The target was an immunity protein 63 domain-containing protein from Myxococcaceae.

Target sequence: MLKRDDVIHGIDLAFRDAVIPRTEEELAPPGIEAKYVIDHFFGKMRNDVESQPFPGSLYMEDFSYMTDAAVLYYLPSVLRVMLANSADFELWIHLHGFLCRIDGDYPAPVLTALSVAQRKAIADWADTLSQEWASSKWMSRFSKKAAKLARTYRSAGT

Starting minibinder: MELSPRRRKAHELADELAALVRERGLTFDEYREALADEAEEHGVPKAMVERHAEALAMRIERSE

All structures and binding changes described here were computed predictions, and none was measured.

The first design made the replacement His52→Tyr in the binder's third helix. The histidine had rested against the target's Ser57, Glu61 and His94, hydrogen-bonding to the glutamate. The change was predicted to be harmless but no help, so the starting design remained the current lead. Tyrosine kept the packing without the hydrogen bond, which suggested that the bond was dispensable.

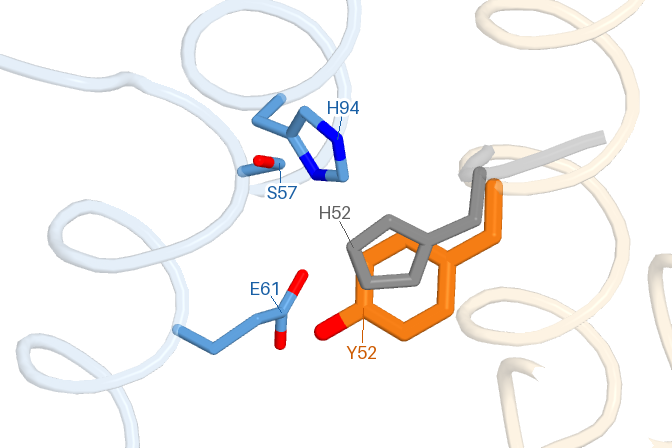
His52→Tyr near the target's Ser57, Glu61 and His94, with the old side chain gray, the new one orange and target residues blue. Dashes in these pictures mark polar contacts in a single prediction; a bond that most other predictions lack is treated as absent in the text.

Arg59→Leu replaced an arginine that lay against the target's Phe89 and formed a salt bridge with its Glu90. This was computed to be unfavorable and was dropped. The complex could not be modelled reliably, but this early binder may have depended on that charge pair.

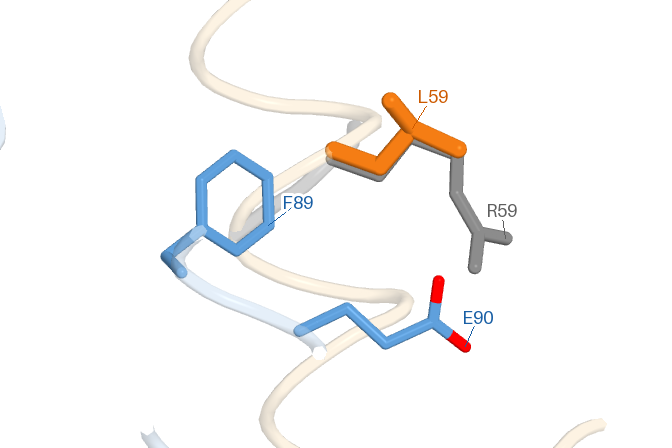
Arg59→Leu beside the target's Phe89 and Glu90.

Arg62→Met altered a residue near the binder's C-terminus that packed against the target's Phe89 and Trp138. The modelled interaction got stronger, and this design became the current lead. Methionine touched the same rings, and its flexible, uncharged side chain probably suited their greasy surface better.

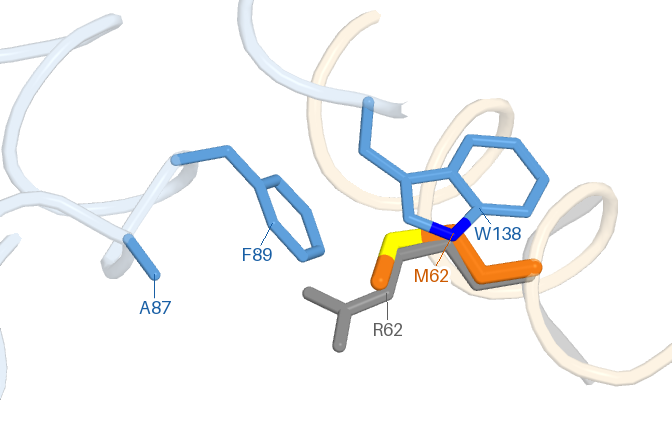
Arg62→Met with the target's Ala87, Phe89 and Trp138.

The next design combined Met48→Asp, Arg51→Leu and Arg59→Asp in the third helix. Met48 had touched the target's Glu61, Arg51 its Ile93 and His94, and Arg59 its Phe89 and Glu90. The combination was far inferior by the score and was discarded. No dependable binding pose emerged. Both aspartates would have faced target glutamates, making repulsion a plausible cause, though no single replacement could be blamed.

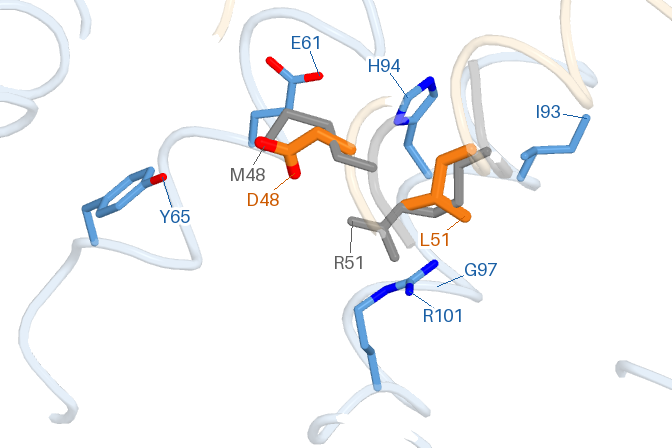
Arg51→Leu and Met48→Asp amid the target's Glu61, Tyr65, Ile93, His94, Gly97 and Arg101.

Leu3→Arg, Asp15→Glu and Ala55→Tyr came together. Leu3, in the binder's opening loop, had touched the target's Leu58, Asp15 in the first helix had no stable contact, and Ala55 had sat against the target's Glu90. The set was predicted to be helpful and became the current lead. Arg3 added a hydrogen bond to the target's Ser57 and a salt bridge to its Glu61, Tyr55 covered Phe89 as well as Glu90, and Glu15 stayed off the interface. The binder's His11 also gained a hydrogen bond to target Glu61, while Arg59 lost its salt bridge. Better charge matching and fuller packing could both have contributed.

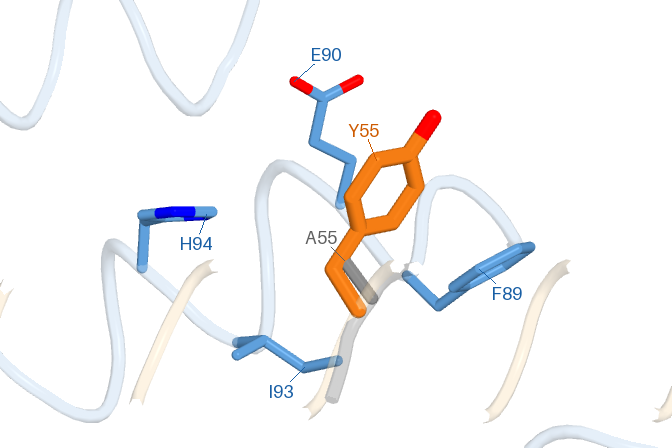
Ala55→Tyr facing the target's Phe89, Glu90, Ile93 and His94.

Another design carried Arg3→Leu, His11→Tyr and Met62→Arg. Arg3 had engaged the target's Ser57, Leu58 and Glu61, His11 that same glutamate, and Met62 the aromatic pair Phe89 and Trp138. The modelled interaction got weaker, and the current lead stood. Leu3 only grazed the target, Tyr11 bonded to the backbone of target Ser57 instead, and the binder's Arg7 lost its salt bridge to target Glu61. Arg62 kept the aromatic contacts but undid an earlier gain, so the cost was probably shared.

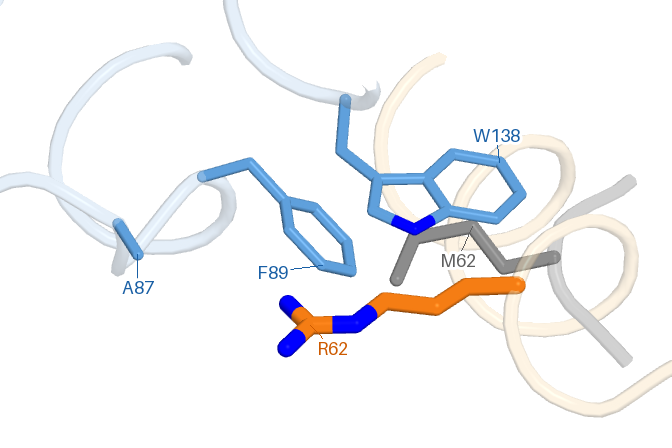
Met62→Arg next to the target's Ala87, Phe89 and Trp138.

Arg7→Tyr changed a first-helix residue that formed salt bridges with the target's Glu33, Glu61 and Asp62 and leaned on its Tyr65. This was computed to be highly unfavorable and was not kept. The tyrosine instead contacted the target's Ser57 and Leu58, hydrogen-bonding to the serine. A neutral ring apparently could not stand in for a positive charge within this acidic cluster.

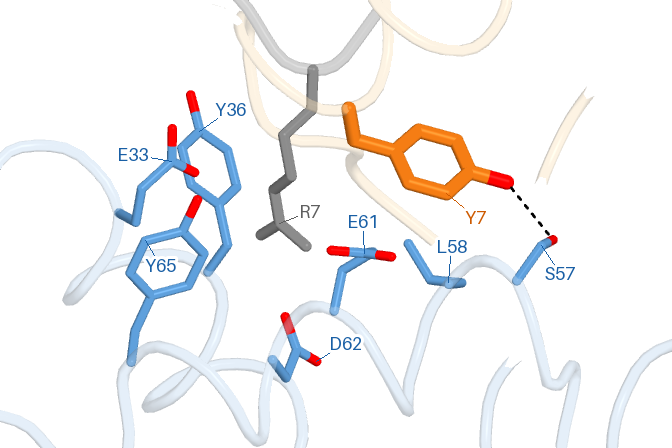
Arg7→Tyr among the target's Glu33, Tyr36, Ser57, Leu58, Glu61, Asp62 and Tyr65.

Arg7→Lys was then tried with Glu54→Leu and Tyr55→Phe. Arg7 had held the acidic cluster, Glu54 had touched the target's Ile93 and paired with its Lys145, and Tyr55 had covered its Phe89 and Glu90. The design was predicted to be very harmful and was set aside. Its placement on the target was too uncertain to read contacts from. Lysine retains the charge but lacks arginine's broad hydrogen-bonding head, although losing the Glu54 charge or the Tyr55 hydroxyl could also have been responsible.

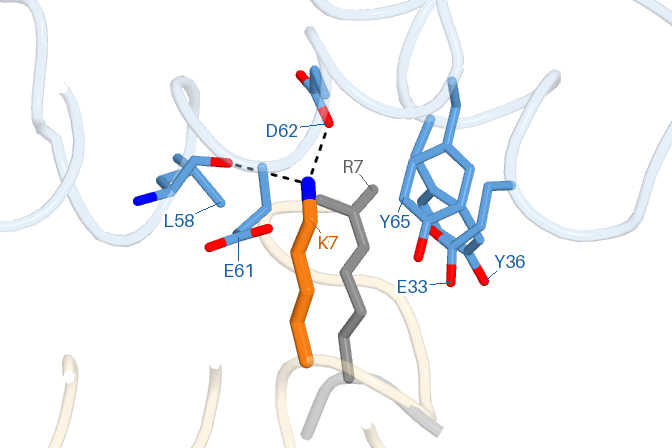
Arg7→Lys with the target's Glu33, Tyr36, Leu58, Glu61, Asp62 and Tyr65.

The following design introduced Glu2→Gln, Arg6→Glu and Met58→Phe. Glu2 had brushed the target's Tyr36, His40 and Leu58, and Arg6 its Ile32 and Glu33, whereas Met58 had nestled among its Phe89, Trp138, Arg141 and Phe142. The modelled interaction got much weaker, so none was adopted. Gln2 packed on the target's Tyr36, Glu6 put a negative charge near its Glu33, and Phe58 traded Trp138 for Ile93. Repulsion and a rigid ring's poorer fit were both possible explanations.

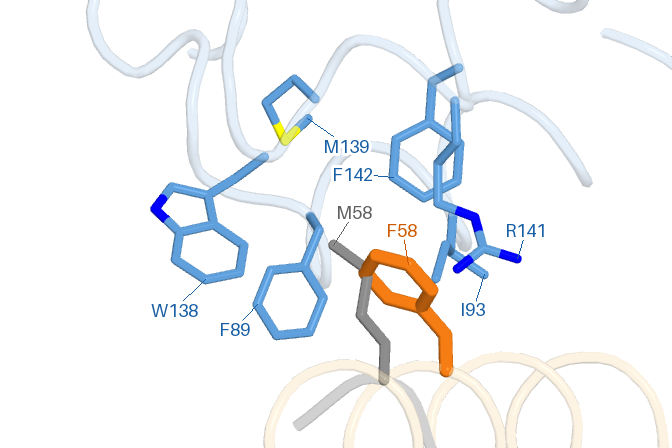
Met58→Phe among the target's Phe89, Ile93, Trp138, Met139, Arg141 and Phe142.

Pro45→Lys, Tyr55→Gln and Arg59→Tyr were made together. Pro45, in the loop before the third helix, had skimmed the target's Tyr65, while Tyr55 and Arg59 both lay on its Phe89, with Tyr55 also on Glu90. By the score this design was far inferior, and it was rejected. Lys45 found no lasting contact. Gln55 hydrogen-bonded to the target's Glu90 and His94 but left Phe89, which Tyr59 scarcely reached, and the binder's Arg7 lost part of its network. The new hydrogen bonds seemingly could not offset these losses.

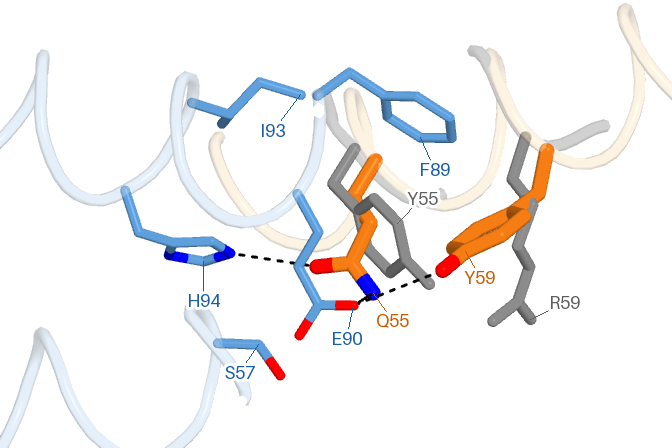
Tyr55→Gln and Arg59→Tyr near the target's Ser57, Phe89, Glu90, Ile93 and His94.

Arg51→Asn shortened a third-helix side chain that packed against the target's Ile93, His94 and Gly97. The replacement was computed to be favorable and gave a new current lead. Asparagine made only glancing contact there, while the binder's Met1 settled against the target's Lys35, Tyr36 and Asp39. The local contacts did not explain the gain, though shedding bulk may have let the binder seat differently.

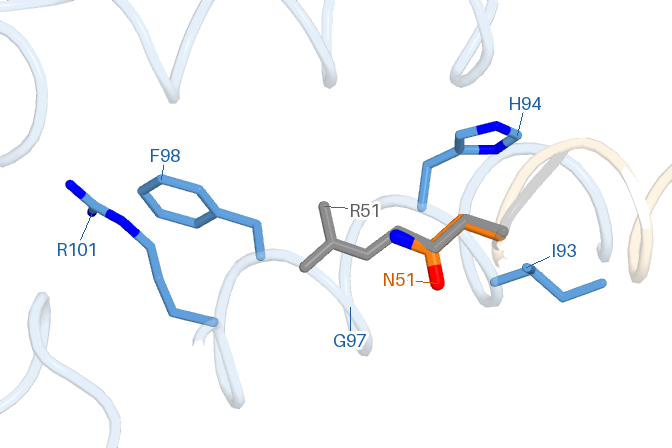
Arg51→Asn opposite the target's Ile93, His94, Gly97, Phe98 and Arg101.

Arg6→Met was combined with Leu20→Ala and Leu35→Val. Arg6 had only lightly touched the target's Ile32 and Glu33, and the leucines, in the first and second helices, had no regular target contact. This design was superior by the score and took over as the current lead. Met6 packed against the target's Glu33, and neighboring Arg7 gained packing on its Glu61 and Asp62. Snugger seating of the first helix was a likely reason, although Ala20 and Val35 might have helped indirectly from outside the interface.

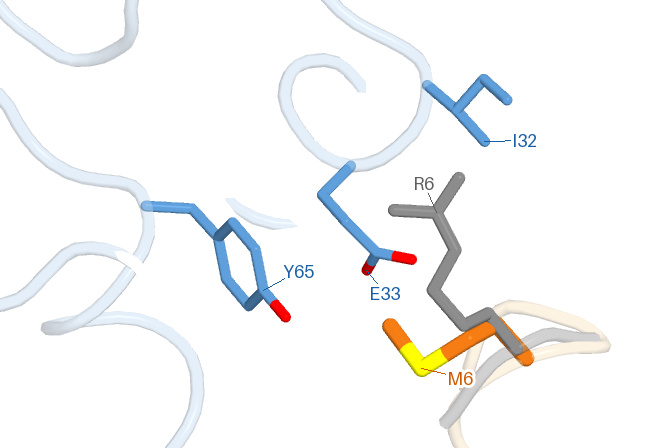
Arg6→Met by the target's Ile32, Glu33 and Tyr65.

Pro45→Ala replaced the loop proline, which by then rested on the target's Tyr106. It was predicted to be harmful, and proline was retained. Alanine made no consistent contact, and new packing of the binder's Met48 on target Tyr65 did not compensate. Proline probably supplied both a surface for the aromatic ring and stiffness for the loop.

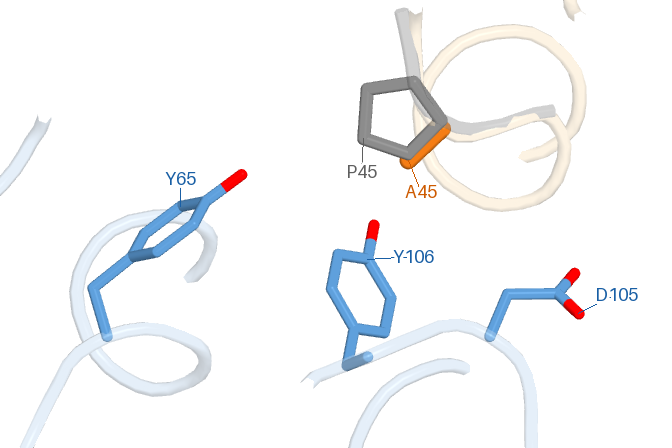
Pro45→Ala near the target's Tyr65, Asp105 and Tyr106.

A further design made Ser4→Tyr, Tyr55→Ser and Met58→Asp. Ser4 had hydrogen-bonded to the target's Glu33 and touched its Tyr36. Tyr55 had come to span the target's Phe89, Glu90, Ile93 and His94, with a hydrogen bond to the glutamate, and Met58 had filled the adjacent aromatic site. The set was computed to be strongly unfavorable and was abandoned. No trustworthy pose was found. Stripping out large side chains and placing a charge among aromatic rings likely hurt, as might crowding at binder position 4.

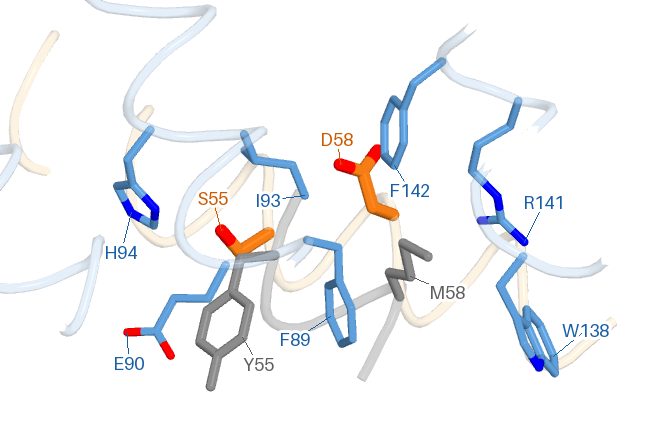
Met58→Asp and Tyr55→Ser, laid onto the earlier design's pose, with the target's Phe89, Glu90, Ile93, His94, Trp138, Arg141 and Phe142.

Met1→Glu, Tyr55→Met and Glu61→Lys were tested as a group. Met1 had contacted the target's Tyr36, Asp39 and His40, Tyr55 the patch around its Glu90, and the binder's Glu61 had touched target Trp138 and paired with Arg141. The modelled interaction got weaker, leaving the current lead unchanged. Glu1 lost its hold, Met55 gave up the target's Ile93 and the Glu90 hydrogen bond, and Lys61 set a positive charge against target Arg141. Together these probably outweighed the salt bridges regained by the binder's Arg3 and Arg59.

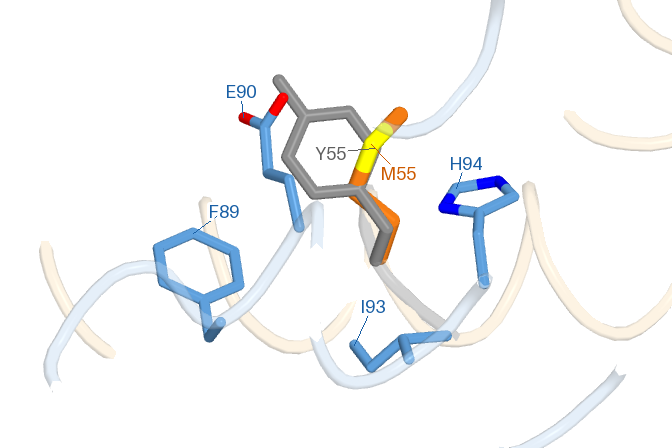
Tyr55→Met against the target's Phe89, Glu90, Ile93 and His94.

Arg59→Ala trimmed a residue that at this stage only packed on the target's Phe89. The change was computed to be about neutral and was not carried forward. Alanine still touched the ring. Unlike in the earlier leucine design, the arginine had no salt bridge to lose, and Tyr55 now engaged the target's Glu90, which may explain the tolerance.

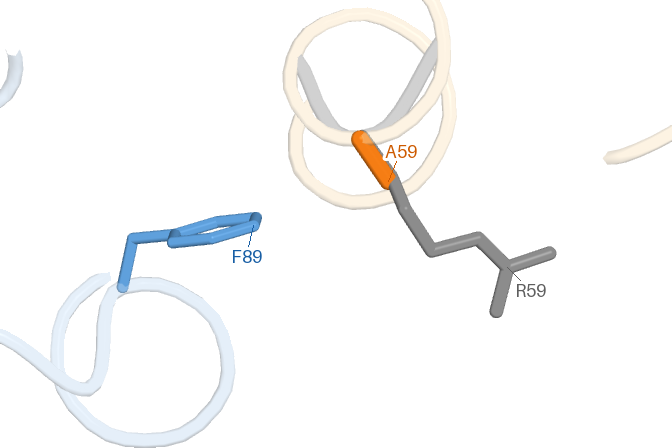
Arg59→Ala beside the target's Phe89.

The best design overall carried Leu3→Arg, Arg6→Met, Asp15→Glu, Leu20→Ala, Leu35→Val, Arg51→Asn, Ala55→Tyr and Arg62→Met. It was far superior to the start by the score, and its interface was predicted with confidence.

Final sequence: MERSPMRRKAHELAEELAAAVRERGLTFDEYREAVADEAEEHGVPKAMVENHAEYLAMRIEMSE

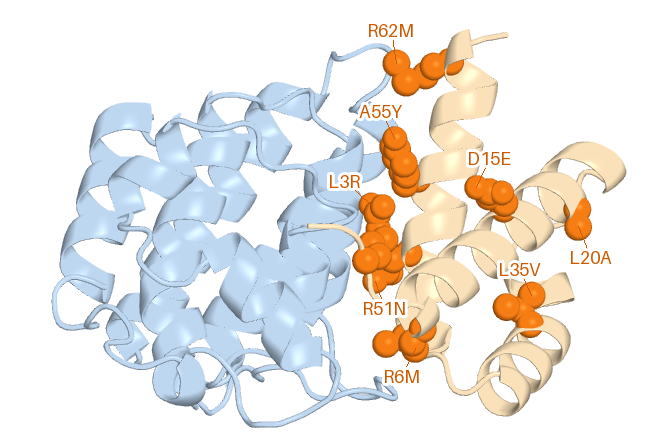
The final complex, with the target pale blue, the binder pale orange and side chains that differ from the start as orange spheres.

The predictions favored a binder that served both an acidic and an aromatic region of this target. The acidic cluster of Glu33, Glu61 and Asp62 was best met by arginine at binder position 7, supported by hydrogen bonds from Arg3, Ser4 and His11 and packing from Met6. The aromatic surface around the target's Phe89 and Trp138 suited flexible nonpolar side chains, as in Met58 and Met62, with Tyr55 extending coverage toward Glu90 and His94. The binder's Glu54 and Glu61 complemented the target's Lys145 and Arg141, and Pro45 was worth keeping against target Tyr106. Support was firmest for Arg7, Pro45, Asn51 and Met62, each tested alone.

Binder position 51 favored asparagine over arginine, position 52 tolerated tyrosine, and position 59 accepted alanine in a late design containing Tyr55. The predictions argued against replacing Arg7 and, less directly because those replacements came in groups, against acids facing target glutamates, a positive charge facing Arg141, and giving up Tyr55 or Met58.